Varying a nanobody against a Bosea NIPSNAP protein

The target is a NIPSNAP family protein from the bacterium Bosea. The site considered here combines helices, strands and a short loop, with a mix of hydrophobic and charged side chains.

Target sequence: MIHQLRIYEIFERNKGAFHARFRDHAMRIMARHGFQIVAMWETASAGRTEFAYILAWPDNETRTAHWTTFLADPEWIEIKRVTSIEYGNLVGIVEDRIMTLTDYSPTGAISA

Starting nanobody: QVQLQESGGGLVQAGGSLRLSCTTSGFTSPLVVVSWFRQAPGEEREFVGAIIAVNGKADYADSVKGRFTISRDNAKNTFYLQMNSLKTEDTAVYYCAAISFDRGLLDDEYDYWGQGTQVTVSS

Predicted structure:
């Protein structure tokens, strides 16, 4: 099992639209494509607002396959297009980390 | 050097057909999605359709469903947009765009874009 940390730069002026898009659309479309979201956070760091979430995957092949089908989902593509027109960019810089759980991590610390 | 290059644009009469090509080169990692967009003068860029590079599965905007088909060359790095039953409202600059694992999985943007090719549909 591997984990994927995603960190999005988001913007105070339109983060309400970002959260609505993620909460009301991205999560269910991700679920349709077999994503397992462990948890989601908002934070401020280094002078920017960030949205962070962790995904759990059985292996890298599954991660790649499901990201591929999610990004090609026509409903998701259209939602991003519409929100970009209405609100501008909701996401800035994206950071992505593929992680392996250490064997001393507390059991159940990451519910998946 | 990563490049996308569109070709095949031109003038065509309403009801006619045209095939656009998107030639891809310079990628060091597999492509994930190749998509077609269009933009008419004074309008916002509009999604046309997308294809999953590894398996050829495609999907389309409602405005072009049944008229447009996206495909890929089985042996080459070229993707096609076949446009049938063209209408004057299909007049636009058509762009191909791609997502690749080279740049990560960006949520809001395609990593790479072509220069565009003009399609003009006359009545």
């Amino acid at each position: 099992m591997i984990h994927q940390l995603r960190i999005y730069e988001i913007f105070e002026r339109n983060k309400g639209a970002f959260h609505a898009r993620f909460r009301d659309h991205a999560m269910r479309i991700m679920a349709r494509h077999g994503f397992q979201i462990v948890a989601m956070w908002e934070t401020a760091s280094a002078g920017r607002t960030e949205f962070a979430y962790i995904l759990a995957w059985p292996d890298n092949e599954t991660r790649t396959a499901h990201w591929t089908t999610f990004l090609a989902d026509p409903e998701w593509i259209e939602i991003k297009r519409v929100t970009s027109i209405e609100y501008g960019n909701l996401v800035g810089i994206v950071e992505d980390r593929i992680m392996t759980l250490t064997d001393y991590s507390p059991t159940g610390a990451i519910s998946a | 050097q990563v490049q996308l290059q569109e070709s095949g644009g031109g003038l065509v009469q309403a009801g006619g057909s045209l095939r656009l090509s998107c030639t891809t080169s310079g990628f060091t990692s597999p492509l994930v999605v190749v998509s077609w967009f269009r933009q008419a003068p004074g309008e916002e860029r509009e999604f046309v359709g997308a294809i999953i590079a590894v398996n050829g599965k495609a999907d389309y905007a409602d405005s072009v469903k049944g008229r447009f088909t996206i495909s890929r060359d089985n042996a080459k790095n070229t993707f096609y947009l076949q446009m049938n039953s063209l209408k004057t409202e299909d007049t636009a600059v058509y762009y191909c765009a791609a997502i690749s694992f080279d740049r990560g999985l960006l949520d809001d943007e395609y990593d790479y874009w072509g220069q565009g090719t003009q399609v003009t549909v006359s009545s």

All structures and binding outcomes here are computed rather than measured. Residues are numbered sequentially along each chain, without an antibody scheme. Substitutions are always in the nanobody, and each variant is compared with the parent sequence, the best design up to that point.

What happens with G to A at position 104, L to Y at position 105 and E to N at position 109, all in CDR3? The starting nanobody cannot be placed reliably on the target, so the old contacts are unknown. The variant ranks about the same and is set aside. Its placement is uncertain too.

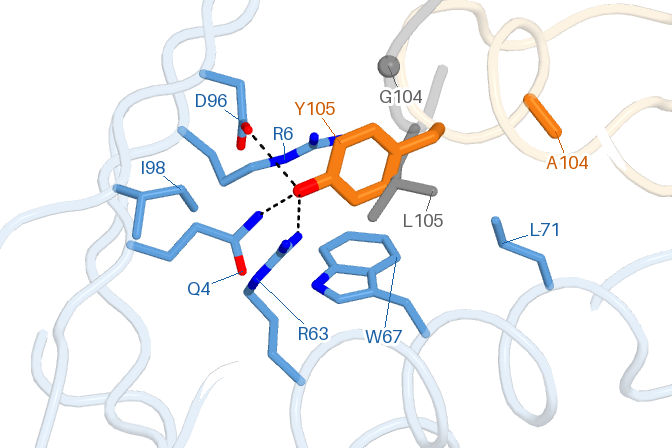
L to Y at position 105 and G to A at position 104 near target R63, W67, L71 and D96, with old side chains gray, new ones orange and target residues blue. The close-ups each come from a single predicted structure, whose polar contacts are dashed; the discussion ignores those that don't recur across predictions.

How does the nanobody fare with I to L at position 52 in CDR2, plus F to H at position 101 and D to A at position 108 in CDR3? It ranks worse, so the parent sequence stays. Neither structure is dependable enough to explain why.

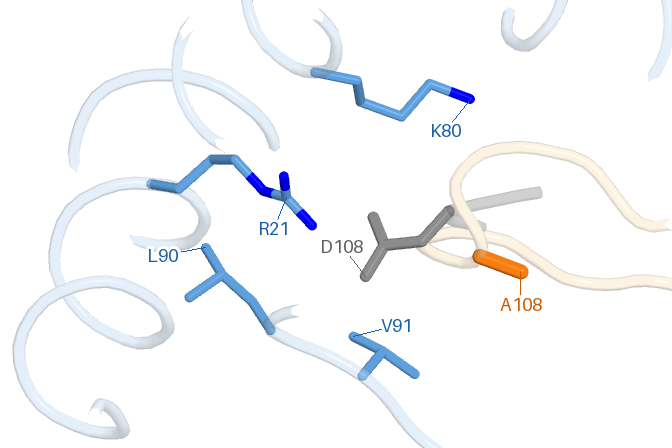
D to A at position 108, with target R21, K80, L90 and V91.

What about D to W at position 59 in CDR2, with L to Y at position 105 and D to S at position 107 in CDR3? This variant is predicted to strengthen binding and becomes the parent sequence. A defined pose emerges, with W59 against target P74 and I77. Y105 hydrogen bonds to target Q4, R63 and D96, makes a backbone hydrogen bond to R6, and lies against W67 and D96. S107 has no consistent partner. The two aromatic residues probably anchor the pose together, since Y105 brought no gain in the first variant, but neither is isolated here.

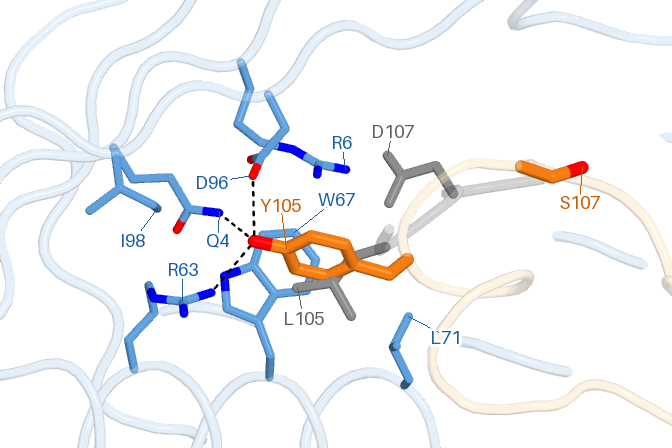
L to Y at position 105 and D to S at position 107, with target Q4, R6, R63, W67 and D96.

Nanobody V33 in CDR1 touches target I77, I52 touches target A72, and W59 covers target P74 and I77. What follows from V to F at position 33, I to V at position 52 and W to I at position 59? The variant ranks far worse and loses its defined pose. All three remain hydrophobic, which suggests that shape matters along this helical surface.

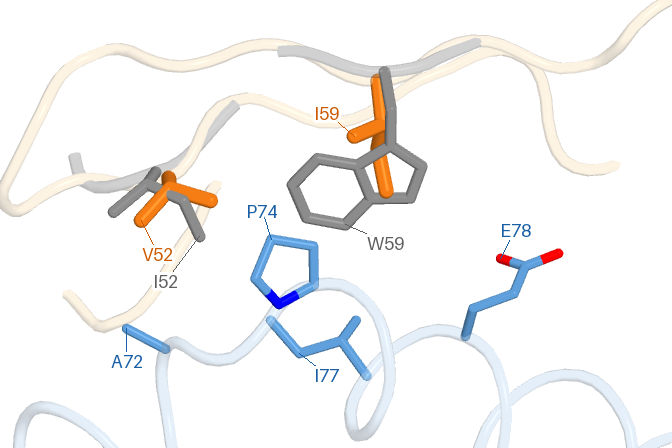
W to I at position 59 and I to V at position 52, overlaid on the parent pose near target A72, P74, I77 and E78.

What does G to R at position 104 do, where the glycine only grazes target L71? It is computed to be strongly unfavorable, and placement becomes uncertain. A long, charged side chain may not fit at this point in CDR3.

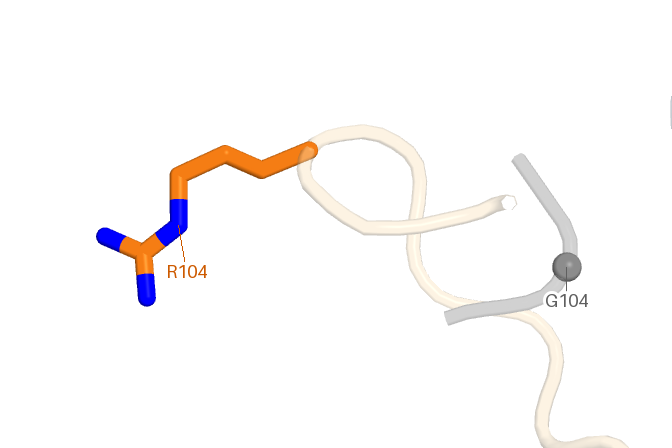
G to R at position 104, overlaid on the parent pose.

Nanobody V32 meets target L71 and A72, V33 meets target I77, and F101 rests on target W67, T68 and L71. How do V to I at position 32, V to E at position 33 and F to Y at position 101 fare? The variant underperforms in silico and has no reliable pose. A charge beside target I77 is one plausible cost, though the other substitutions may contribute.

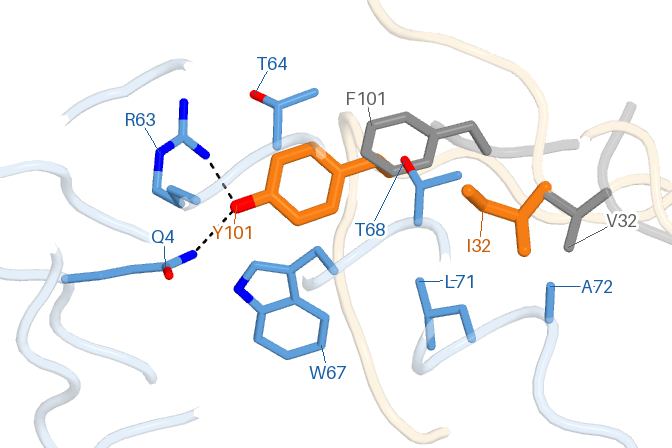
F to Y at position 101 and V to I at position 32, with target W67, T68, L71 and A72.

What results from F to Q at position 101, D to Y at position 108 and E to H at position 109? F101 lies on the target helix, D108 forms a salt bridge with target R21 and touches V91, and E109 hydrogen bonds to target N89. The combination is expected to reduce affinity greatly. No clear pose remains, perhaps because an aromatic contact and a charge pair are removed at once.

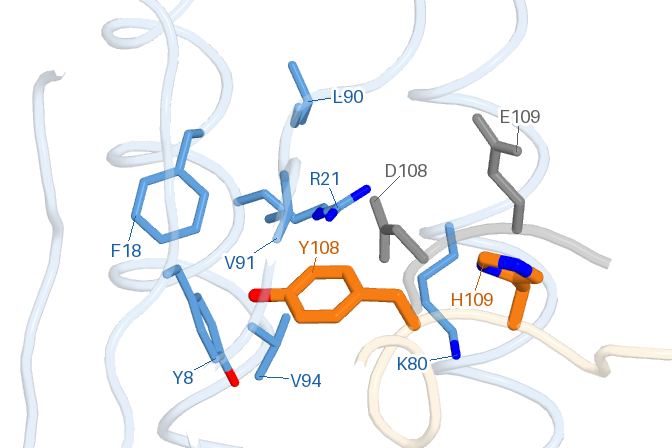
D to Y at position 108 and E to H at position 109, with target R21, K80, L90 and V91.

What is the effect of G to A at position 104 alone, starting from that faint contact with target L71? The variant ranks far better and is carried forward. The new methyl group sits against target L71, as does Y105 now, while V32 loses that contact. I52 reaches target P74, and W59 gains a hydrogen bond to target E78. Alanine probably fills a small gap and may also steady the loop.

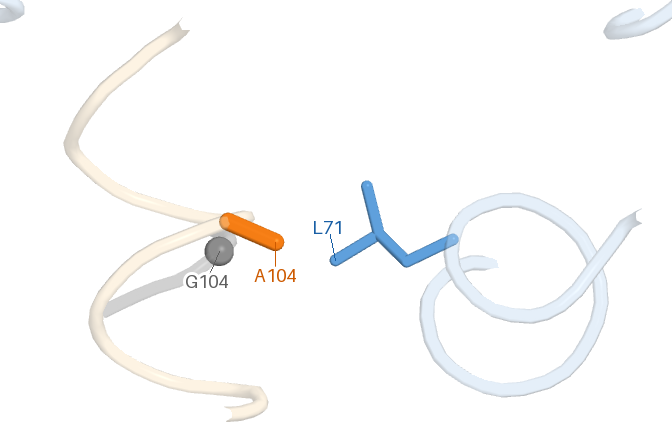
G to A at position 104, with target L71.

Nanobody L106 only brushes target R6, V94 and D96. How does L to M at position 106 compare? It is computed to be favorable and joins the parent sequence. Methionine settles against target V94 and D96, likely because its longer, unbranched chain reaches the strand more easily.

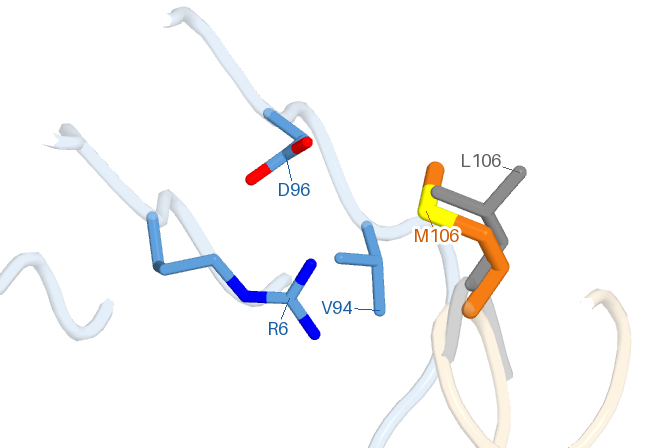
L to M at position 106, with target R6, V94 and D96.

What comes of W to D at position 59, Y to I at position 105 and E to D at position 109? W59 engages target P74, I77 and E78, Y105 bonds to target Q4, R63 and D96, and E109 touches target N89. Predicted binding is much weaker, and the pose is uncertain. Losing both aromatic side chains is the likely cause.

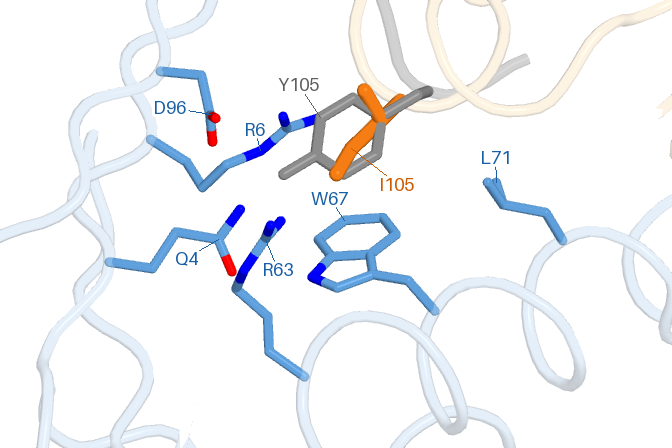
Y to I at position 105, with target Q4, R63, W67 and D96.

What if W to D at position 59 and Y to I at position 105 come instead with M to L at position 106, where methionine contacts target V94 and D96? This variant also ranks far worse. In a shifted pose, D59 and L106 hardly reach the target, and I105 keeps only the backbone bond to target R6 and contact with W67. All three positions lose contacts, so the cost may be shared.

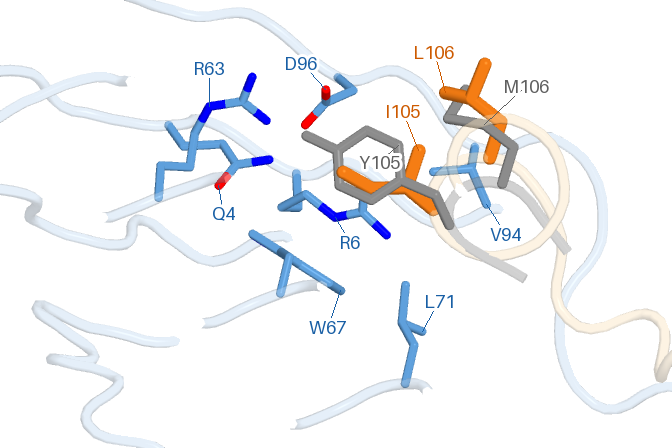
Y to I at position 105 and M to L at position 106, with target R6, W67, V94 and D96.

With nanobody A104 resting on target L71, what does A to V at position 104 bring? It is predicted to weaken binding sharply. The pose shifts, and valine leaves target L71 and merely skims V94. The space seems to accept a methyl group but not a branched side chain.

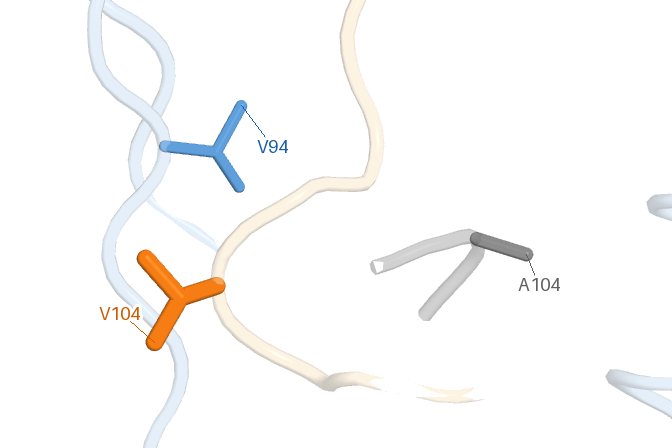
A to V at position 104 near target V94, with the parent overlaid on the new pose.

How does K to Q at position 57 fare, where the CDR2 lysine leans on target P74? The ranking is essentially unchanged, and the parent sequence stays. Glutamine makes the same contact, suggesting that the positive charge matters little.

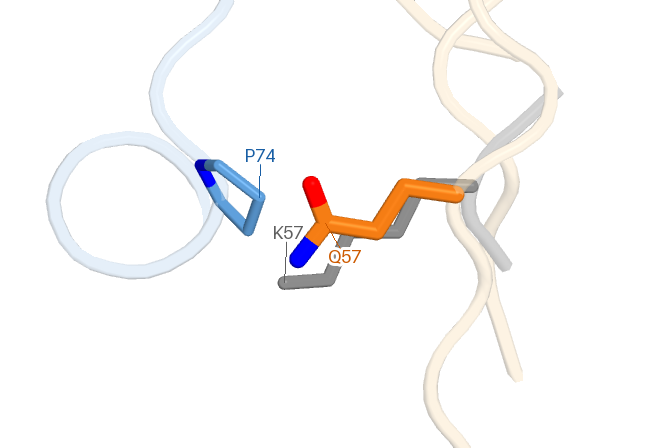
K to Q at position 57, with target P74.

What about V to I at position 34, Y to I at position 105 and E to D at position 109? V34 in CDR1 has no lasting target contact, Y105 holds its hydrogen bond network, and E109 touches target N89. The set is computed to be highly unfavorable. I34 still lacks a partner, I105 loses the bonds to target Q4, R63 and D96, and D109 scarcely reaches target S84 and N89. The missing tyrosine is the likeliest cause, though it is not tested alone.

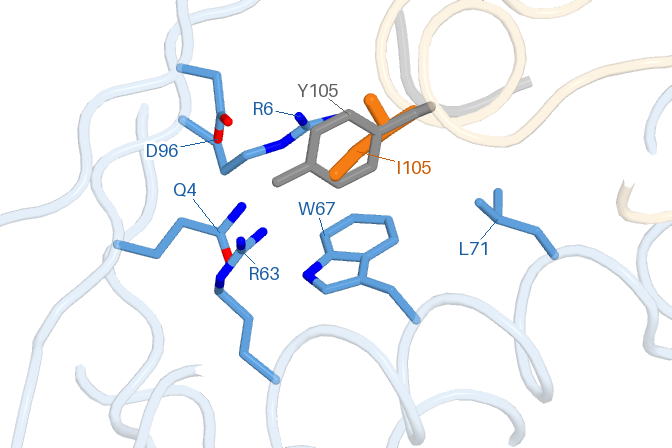
Y to I at position 105, with target Q4, R6, R63 and D96.

What happens with only W to I at position 59, where the indole spans target P74 and I77 and bonds to E78? The variant underperforms by a wide margin in silico. Of those partners, isoleucine retains only P74. Hydrophobicity alone apparently cannot replace a broad ring with a hydrogen bond donor.

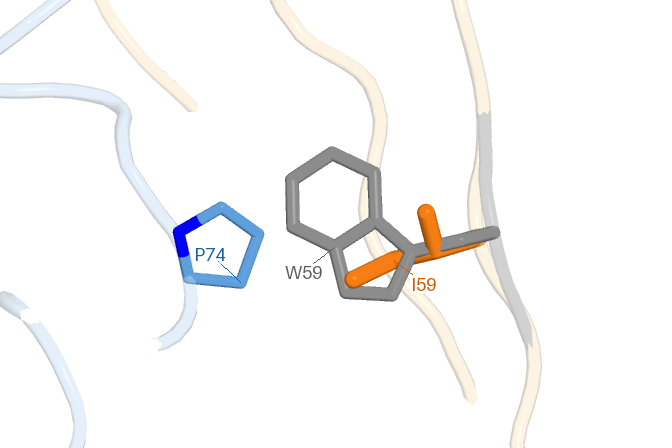
W to I at position 59 near target P74, with the parent overlaid on the new pose.

And Y to W at position 105, where tyrosine makes both polar and hydrophobic contacts? Affinity is expected to fall steeply. Tryptophan keeps target W67, L71 and the backbone bond to R6, but loses the hydrogen bonds to Q4, R63 and D96. Nanobody F101 also loses target W67, and M106 loses target D96. This points to the tyrosine hydroxyl and ring size as important.

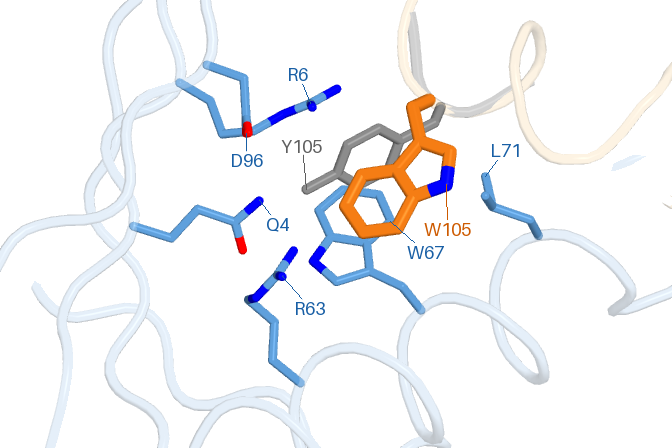
Y to W at position 105, with target Q4, R63, W67, L71 and D96.

Nanobody I52 contacts target A72 and P74, A104 contacts target L71, and S107 grazes target K80 and V94. What follows from I to L at position 52, A to Y at position 104 and S to W at position 107? The variant ranks far worse and cannot be placed with confidence. Crowding at position 104 would fit the valine and arginine results, but the other substitutions may add to it.

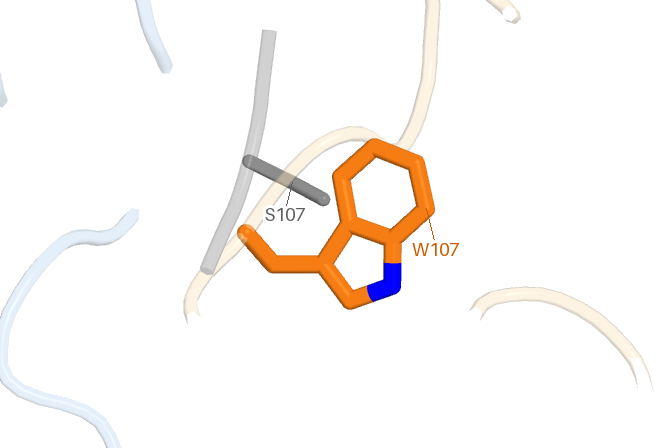
S to W at position 107, overlaid on the parent pose.

What does S to D at position 100 do, at a CDR3 residue with no persistent target contact? It is expected to enhance affinity and is kept. Aspartate has no stable target partner either, so the contacts do not explain the gain.

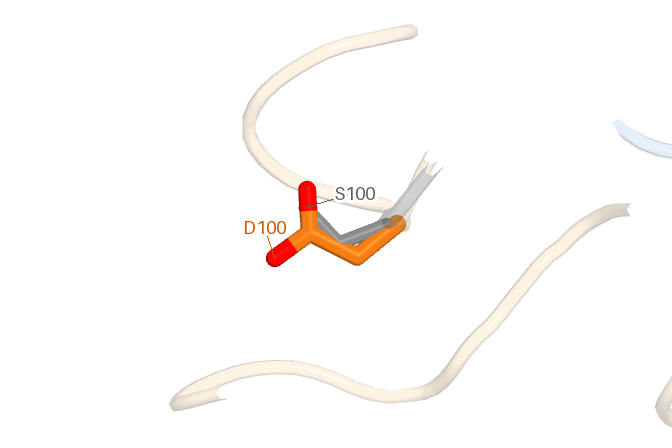
S to D at position 100, with no target residue close enough to draw.

How do N to D at position 55, K to Q at position 57 and E to N at position 109 fare together? N55 in CDR2 has no regular partner, K57 touches target P74, and E109 hydrogen bonds to target N89. The variant outperforms the parent sequence in silico and replaces it. D55 still lacks a partner, Q57 just brushes target P74, and N109 hydrogen bonds to both target S84 and N89. The added bond may help, but no variant isolates it.

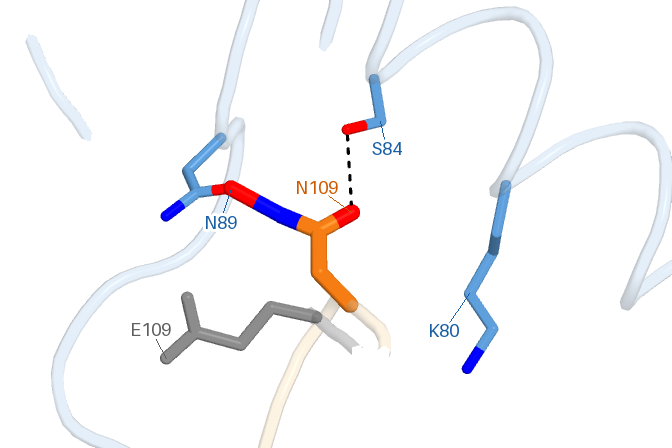
E to N at position 109, with target K80, S84 and N89.

This last variant is the best overall, ranking far better than the start, with a confidently predicted interface. It carries the new residues D55, Q57, W59, D100, A104, Y105, M106, S107 and N109.

Final nanobody: QVQLQESGGGLVQAGGSLRLSCTTSGFTSPLVVVSWFRQAPGEEREFVGAIIAVDGQAWYADSVKGRFTISRDNAKNTFYLQMNSLKTEDTAVYYCAAIDFDRAYMSDNYDYWGQGTQVTVSS

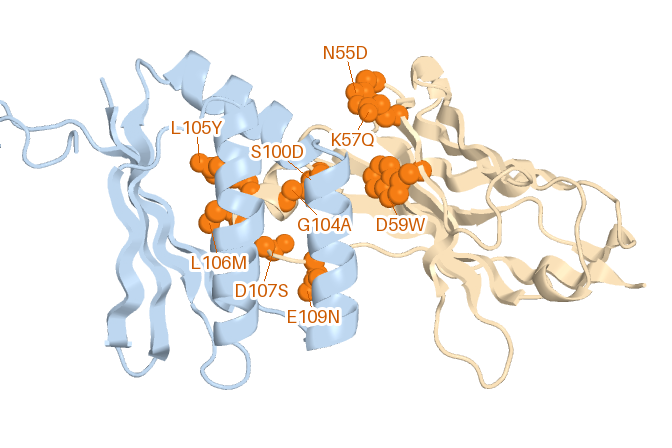
The final complex, with the target pale blue, the nanobody pale orange and side chains that differ from the start as orange spheres.

The predictions favor a binder with two aromatic anchors. Tryptophan at position 59 covers target P74 and I77 and bonds to E78, while tyrosine at position 105 lies on target W67 and L71 and bonds to Q4, R63 and D96. Beside the tyrosine, they favor a small alanine at position 104 against target L71 and a flexible methionine at position 106 against target V94 and D96. Aspartate at position 100 is also preferred, for unclear reasons.

Other modelled contacts are not tested singly. Hydrophobic V32, V33, I52 and F101 line the target's helical surface, and framework F37 and F47 meet target R81. At the polar edge, D108 pairs with target R21, and N109 bonds to target S84 and N89. The predictions argue against residues bulkier than alanine at position 104 and against exchanging either anchor, even for another hydrophobic side chain. On weaker evidence from combined substitutions, they also favor leaving V33, I52, F101 and D108 in place.